An aspartate on a loop of the target, a LexA family protein from Enterobacteriaceae, puts a negative charge right beside a patch of proline, leucine and isoleucine side chains. A nanobody (VHH) of 113 residues is modelled against this site. All structures and binding effects here are computed predictions, and none has been measured.

Target sequence: AEFEGKLVTNMRRVPVISWVQAGQFTECRAAEVFSEVDKWVDTSLKIGDNSFALEVKGDSMTNPNGLPTIPEGATVIVDPDAEPRHGKIVIARLDGTNEATVKKLVIDGPQKFLVPLNPRYPNIPINGNCLIIGVVKGVHYEL

Starting nanobody: DVQLQASGGGSVQAGGSLRLSCVASQNISKFNRLGWYRQVPGSQRERVALIHYEIANYAGSVEGRFTISRDNAKNSIYLQMNNLKPEDSAVYYCRATGKGSYWGQGTQVTVSS

The two are predicted to dock like this:
């Protein structure tokens, strides 16, 4: 049997892009954002065709109190077509910036927040001031 | 192919209101992002408002004055524009994004002093 062929056909390749490119995603066509990408990661996650990856910088998602945590150097797999629901980790761009950021989406009745997993960083109220770029579907960390 | 038909533009004095409508030829629930953009001659099209499921974004120049909404039953996207200013004068385009990105033909808004 062609076991290896079946395993390969279930894998998806997603481009690794920059946080600036992610911040431009809703403004640009996917072909423009993904042009000249030189790094790709494979995933078996169930994700949409426009999915991409980002390499985490900084420690705003480093949770000193346990799990979940997304440490610096981790790769997040992002589906821009997934519904951003309460409790999901999202990629967002704040007004006045050109880079995306990664935060937890918290919805509490009419109030919505972008919440870093690191409590040393402030929560950010959502009041028309951000674009949701996509939902993190998986976290990949190599040792 | 998806058709978007924008309407509701017109001329209004500063301080006035207009409501733009955009009717889609397909069920708008299939699109994950719906928005309004505007363009003045010689400039690039700029985002005015965008709704991604239940989360809306507004350009800073219109925050507090404009409201985007959707009505899935009427297959329509709206932009309520209040307290209009001369700098809001532009052609307004609706946009729907899902597997592809589709634009309406535009509707002119003119705000006089």
């Amino acid at each position: 049997a062609e076991f290896e062929g079946k395993l390969v056909t279930n894998m998806r390749r997603v481009p690794v892009i920059s946080w600036v490119q992610a911040g431009q995603f809703t403004e640009c066509r996917a072909a423009e954002v993904f042009s000249e990408v030189d790094k790709w990661v494979d995933t078996s996650l169930k994700i949409g065709d426009n999915s991409f990856a980002l390499e985490v910088k900084g420690d705003s998602m480093t949770n000193p109190n346990g799990l979940p945590t997304i440490p610096e150097g981790a790769t997040v797999i992002v589906d821009p077509d997934a519904e951003p629901r309460h409790g999901k980790i999202v990629i967002a761009r704040l007004d006045g910036t050109n880079e995306a950021t990664v935060k937890k989406l918290v919805i509490d009745g009419p109030q919505k927040f972008l919440v870093p997993l690191n409590p040393r960083y402030p929560n950010i109220p959502i009041n028309g001031n951000c674009l949701i770029i996509g939902v993190v579907k998986g976290v990949h960390y190599e040792l | 192919d998806v058709q978007l038909q924008a309407s509701g533009g017109g001329s209004v004095q500063a301080g006035g209101s207009l409501r733009l409508s955009c009717v889609a030829s397909q069920n708008i629930s299939k699109f994950n992002r719906l928005g309004w953009y505007r363009q003045v001659p010689g400039s690039q099209r700029e985002r005015v408002a965008l709704i991604h499921y239940e989360i809306a974004n507004y350009a800073g120049s219109v925050e507090g004055r404009f409201t985007i909404s959707r009505d899935n039953a009427k297959n329509s996207i709206y932009l309520q524009m209040n307290n209009l200013k001369p700098e809001d004068s532009a052609v307004y385009y609706c946009r729907a994004t899902g597997k592809g990105s589709y634009w309406g033909q535009g509707t002119q808004v003119t705000v006089s002093s």

Numbering runs sequentially along each chain and follows no antibody scheme. The aspartate is the target's D81, and the patch includes its P84, L131 and I132. In the starting design, the binder's CDR1 meets D81, its CDR2 lies across the patch, and its framework and CDR3 reach a short target helix carrying T26 and E27. Each design adds one mutation to the running best.

## Design 1: R33Y

R33Y — predicted call: worse. The binder's R33, in CDR1, packs against the target's T26 and hydrogen-bonds to the target backbone at P80, I132 and I133. Tyrosine keeps most of this but loses the bond to P80. Arginine's branched, positive tip probably suits these backbone carbonyls better than a lone hydroxyl does. R33 stays.

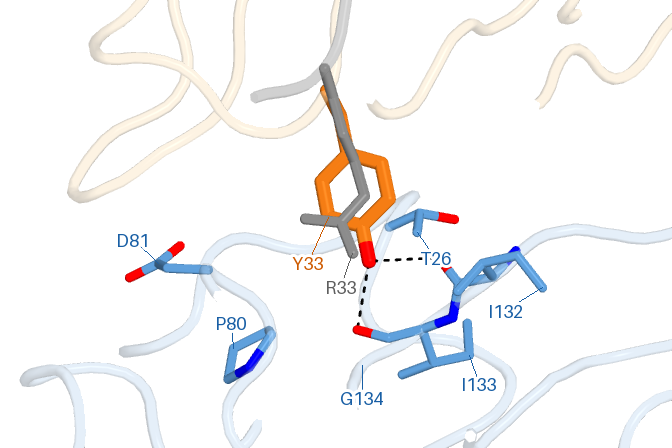
R33Y near the target's T26, P80, I132 and I133, with the old side chain gray, the new one orange and target residues blue. Here and below, any dashes link polar atoms that lie close in one sampled model; the text follows the consensus of the predictions, so the two can differ.

## Design 2: S101D

Given S101D, the model expects improved binding. The binder's S101, in CDR3, has no lasting contact with the target, while aspartate just grazes the target's R29. Attraction between opposite charges is a plausible reason, although no salt bridge appears. S101D enters the running best.

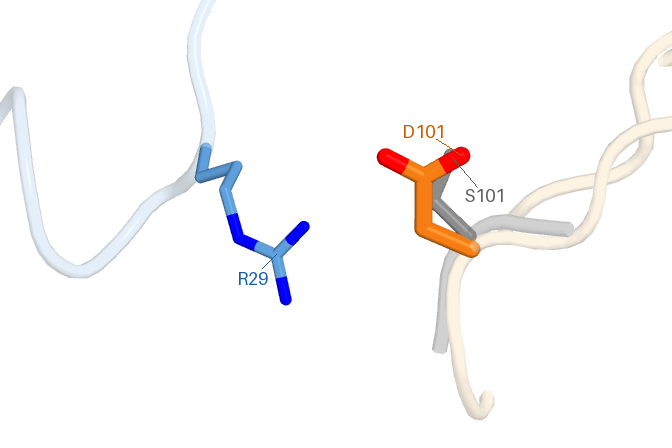
S101D with the target's R29.

## Design 3: L50F

Consider L50F. Relative to the running best, predicted affinity is sharply lowered. Either residue at this CDR2 position packs against the target's L131, but the surroundings shift. The binder's R33 loses its packing on the target's T26 and its bond to the I132 backbone. It gains a salt bridge to the target's D81, and the binder's H52 and Y53 pick up contacts on the same loop, yet these do not compensate. The ring may be too bulky to let the binder seat as before. L50 is kept.

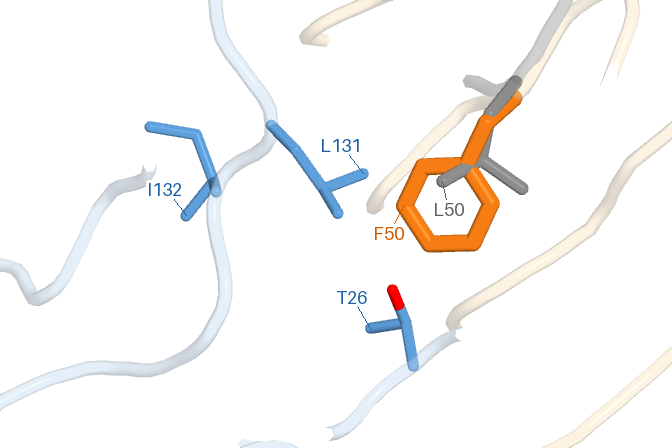
L50F among the target's T26, L131 and I132.

## Design 4: Y53K

Applied to this binder, Y53K is predicted to be highly detrimental to binding. The binder's Y53, in CDR2, rests against the target's E83 and P84. Lysine might seem a natural partner for that acidic loop, but the model cannot place the mutant with confidence, so there are no new contacts to interpret. Losing the broad aromatic face is a possible cause. Y53 remains.

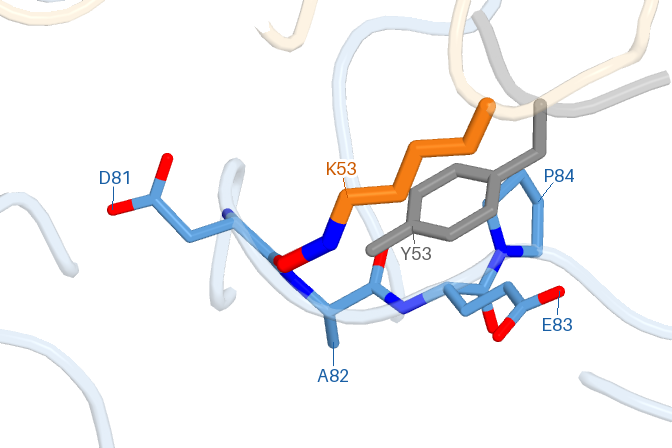
Y53K beside the target loop from D81 to P84.

## Design 5: N32S

In the model, N32S renders the binder stickier toward the target. At this CDR1 position, serine hydrogen-bonds to and packs against the target's D81, just as asparagine does. The differences lie nearby: the binder's R33 now forms a salt bridge with D81, and its Y53 packs against the target's A82. The shorter side chain may let these neighbours settle closer to the loop. N32S is carried forward.

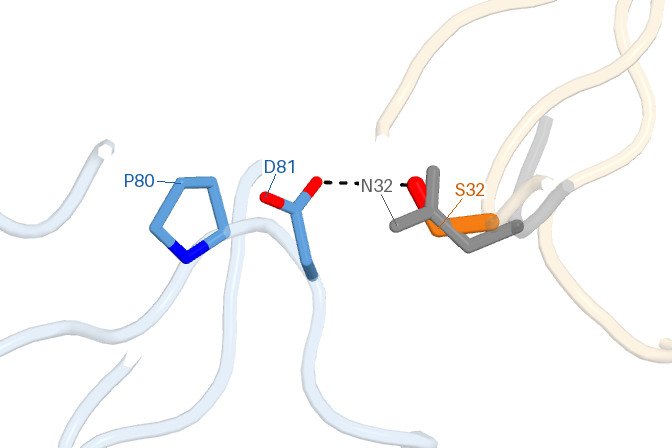
N32S with the target's P80 and D81.

## Design 6: K99R

K99R — predicted call: no real difference. Neither lysine nor arginine at this CDR3 position keeps up a contact with the target. Exchanging one positive side chain for another away from the interface would be expected to matter little. The running best keeps K99.

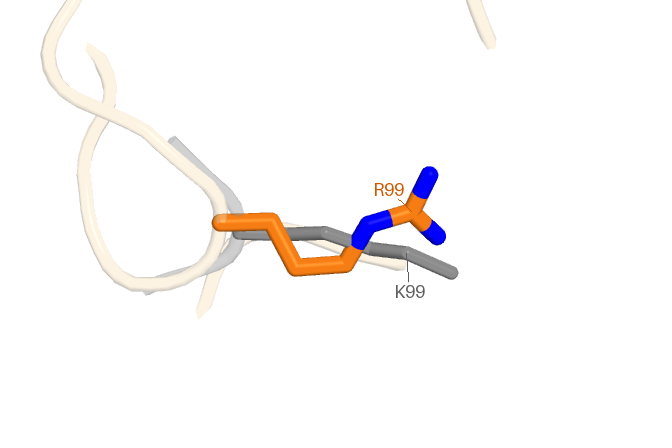
K99R, with no target residue close enough to draw.

## Design 7: S32D

Given S32D, the model expects diminished binding. The binder's S32 hydrogen-bonds to the target's D81, whereas aspartate loses that bond and sets one negative charge next to another. The binder's R33 also loses its salt bridge to D81, and its Y53 loses both a bond to the D81 backbone and its packing on the target's A82. Repulsion probably loosens the hold on this loop. S32 stays.

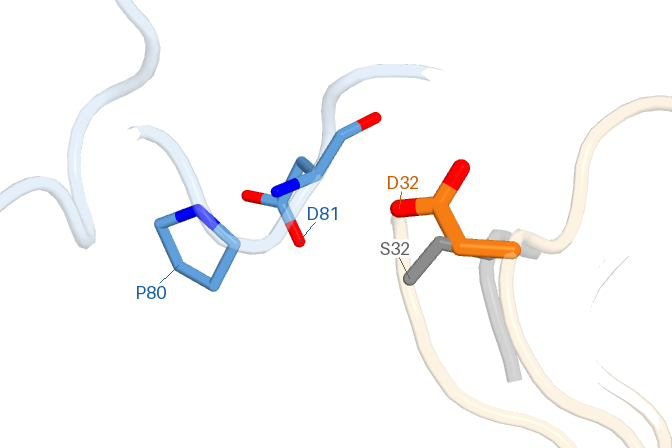
S32D next to the target's P80 and D81.

## Design 8: S32P

Consider S32P. Predicted affinity is neither appreciably raised nor lowered. Proline packs against the target's D81 but cannot donate serine's hydrogen bond. The binder's R33 gives up its contacts with the target's T26 and the I132 and I133 backbone, while the binder's H52 gains a bond to the target's P80 backbone. That so much can shift at no clear cost suggests that a compact, uncharged residue matters more here than the serine bond itself. S32 is retained.

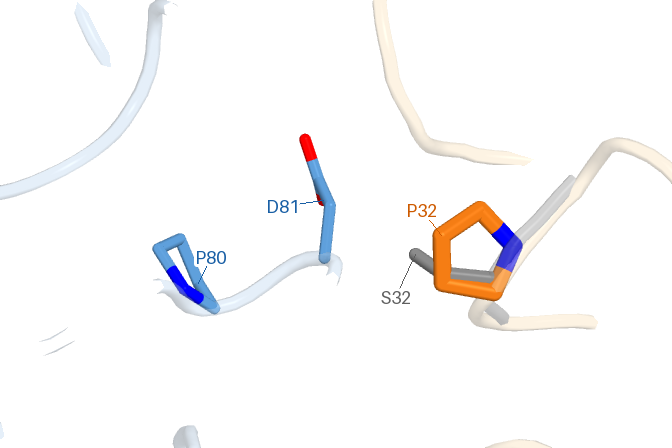
S32P beside the target's P80 and D81.

## Design 9: H52E

H52E is predicted to be detrimental to binding. The binder's H52, in CDR2, packs against the target's P84 and I132, and glutamate does the same, so the contacts alone do not explain the result. A carboxylate may be poorly accommodated against nonpolar side chains and close to an acidic loop. H52 is kept.

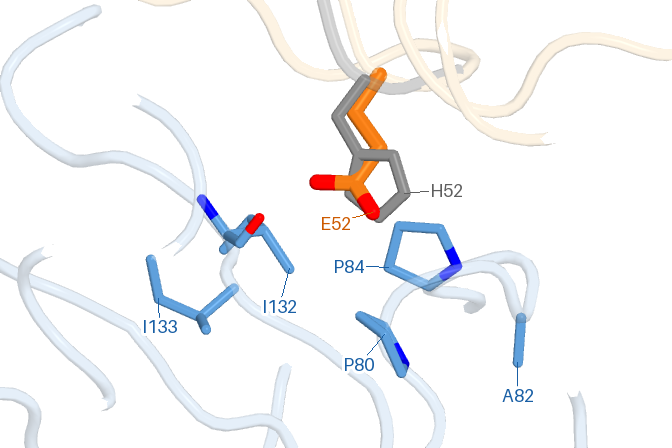
H52E among the target's P80, A82, P84, I132 and I133.

## Design 10: I55F

I55F makes the modelled binder stickier toward the target. Before and after, this CDR2 residue packs against the target's P84, L105, K112 and I132. The larger ring probably fills this mostly nonpolar surface more completely, with the hydrocarbon stem of K112 as one wall. The predicted gain comes even though the binder's N57 stops packing against the target's C130 and its Y58 loses a backbone hydrogen bond with the target's G128. I55F joins the running best.

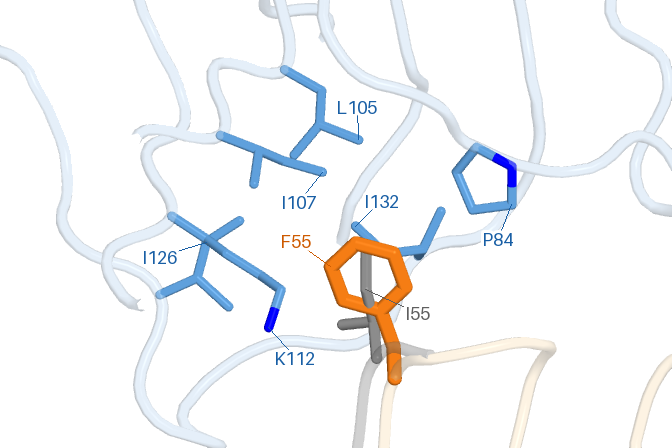
I55F with the target's P84, L105, K112 and I132.

## Design 11: Y53N

Y53N — predicted call: much worse. The binder's Y53 now lies along the target loop from D81 to P84 and hydrogen-bonds to the D81 backbone. Asparagine reaches only E83. The binder also loses the salt bridge from R33 to the target's D81 and the bond from its G98 backbone to the target's N50, gaining only a bond from H52 to the target's A82 backbone. Taken with Y53K, this suggests that the loop needs tyrosine's wide, flat surface. Y53 stays.

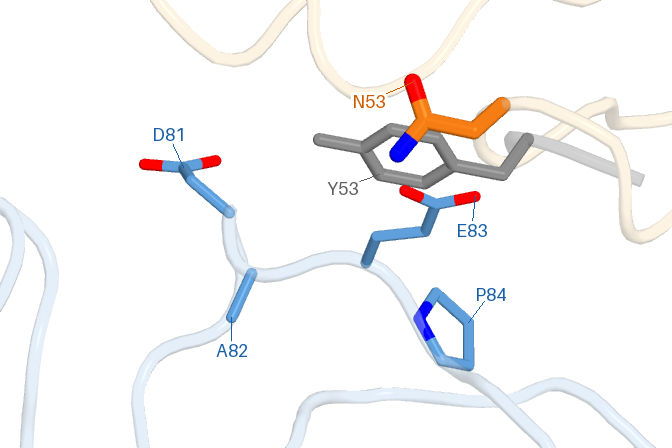
Y53N alongside the target's D81, A82, E83 and P84.

## Design 12: R33L

Given R33L, the model expects weaker binding. The binder's R33 packs against the target's T26, bonds to the backbone of P80, I132 and I133, and forms a salt bridge with D81. Leucine only brushes T26, and a new bond from the binder's H52 to the P80 backbone does not make up the difference. As with tyrosine, the likely shortfall is the missing charge and hydrogen-bond donors of arginine. R33 is retained.

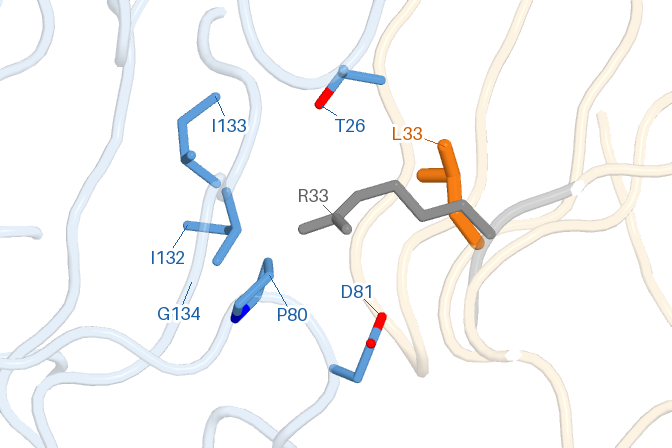
R33L among the target's T26, P80, D81, I132 and I133.

## Design 13: S32H

Consider S32H. Against the running best, predicted affinity is lowered. Histidine still packs against the target's D81 but lacks serine's hydrogen bond, and the salt bridge from the binder's R33 to D81 disappears. Proline also lacks that hydrogen bond and fares about as well as serine, so the bulk of the ring is the likelier problem. S32 remains.

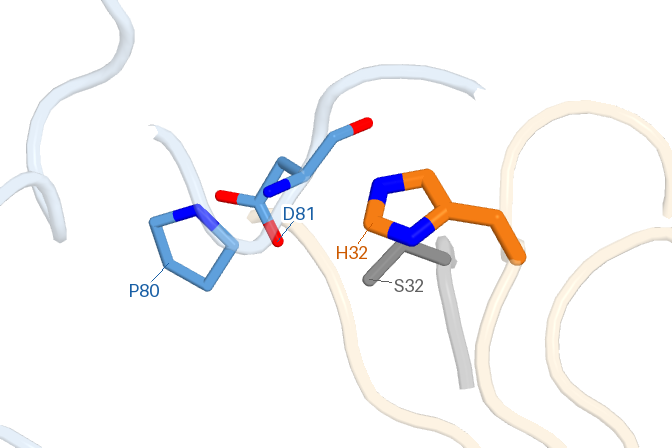
S32H with the target's P80 and D81.

## Design 14: A56I

Applied to this binder, A56I is predicted to be beneficial for binding. Alanine and isoleucine at this CDR2 position both make only glancing contact with the target's G128, so the contacts do not account for the gain. A branched side chain might steady the loop next to the binder's F55, but that is conjecture. A56I is carried forward.

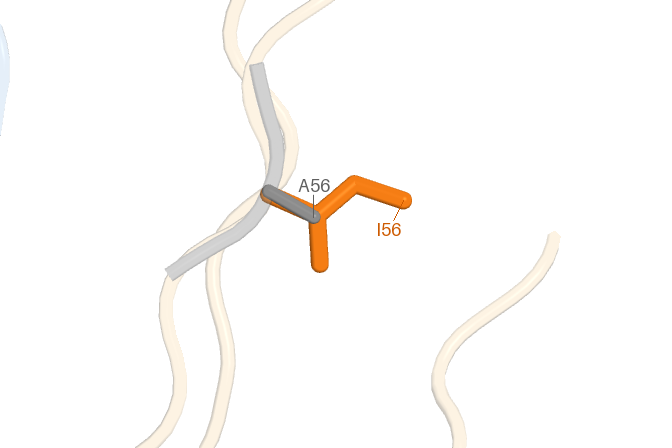
A56I, with no target residue near enough to be drawn.

## Design 15: N57L

In the model, N57L leaves the binder about as sticky toward the target as before. The binder's N57, in CDR2, hydrogen-bonds to the target's C130 backbone and packs against L131. Leucine trades the bond for wider packing across the target's G128, C130 and L131. Elsewhere, the binder's R33, Y37 and L50 lose contacts with the target's T26, while its Y37 and R47 gain contacts with the target's E27. These exchanges appear to cancel. N57 stays.

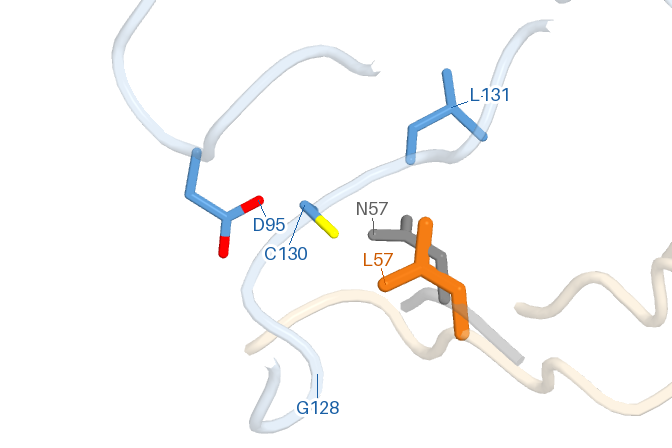
N57L near the target's D95, G128, C130 and L131.

## Design 16: S32R

S32R — predicted call: worse. Despite its opposite charge, arginine only packs against the target's D81, forming no salt bridge and losing serine's hydrogen bond. The binder's Y53 stops packing against D81, its L50 leaves the target's T26, and its Y37 moves from T26 to the target's E27. As with histidine, size seems to be the obstacle. S32 is kept.

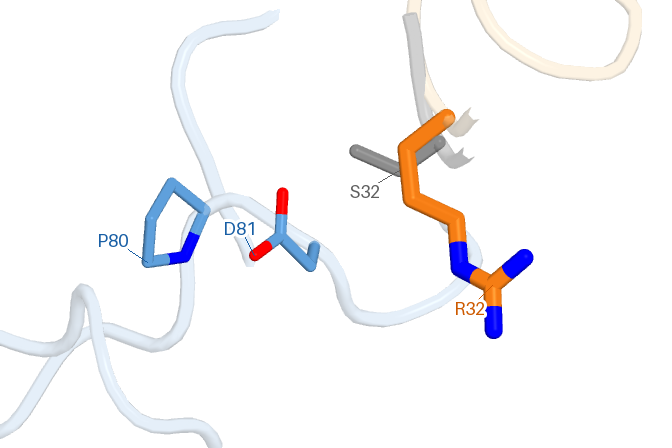
S32R beside the target's P80 and D81.

## The resulting nanobody

The best design overall carries N32S, I55F, A56I and S101D. It is predicted to bind far better than the starting nanobody, and its interface is modelled with confidence.

Final sequence: DVQLQASGGGSVQAGGSLRLSCVASQNISKFSRLGWYRQVPGSQRERVALIHYEFINYAGSVEGRFTISRDNAKNSIYLQMNNLKPEDSAVYYCRATGKGDYWGQGTQVTVSS

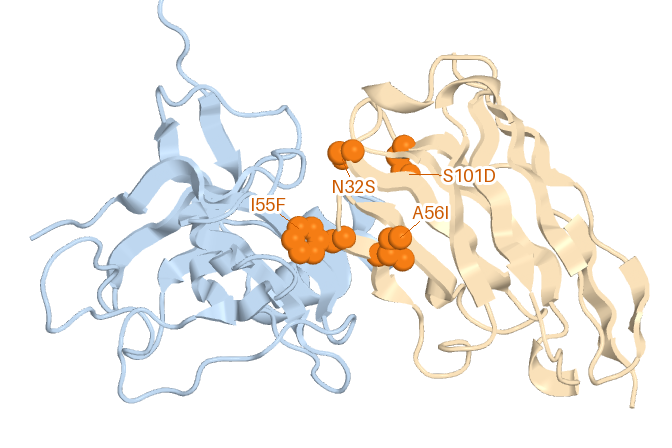
The whole final complex, with the target pale blue, the binder pale orange and the side chains that differ from the start as orange spheres.

## What this target wants

The predictions favor a binder that grips the target loop from P80 to P84 and covers the adjoining nonpolar patch. At binder position 33 they favor arginine, which ties the target's D81 to the backbone of P80, I132 and I133. Position 32 does best small and uncharged, with serine or proline. Position 53 calls for tyrosine laid along the loop, and position 55 for a large nonpolar ring against the target's P84, L105, K112 and I132. Leucine is preferred to phenylalanine at position 50, and histidine to glutamate at 52.

At the edges, the predictions favor aspartate at binder position 101, near the target's R29, and isoleucine at 56 for reasons that remain unclear. Position 57 accepts asparagine or leucine, and 99 accepts lysine or arginine. The binder's Y37, R47, R95 and G98 also contact the target but are untested.

The largest predicted losses come from replacing the binder's Y53 or enlarging its L50. Also best avoided are removing R33, putting an acid at 32 or 52, and crowding position 32, even with a charge that complements the target's D81.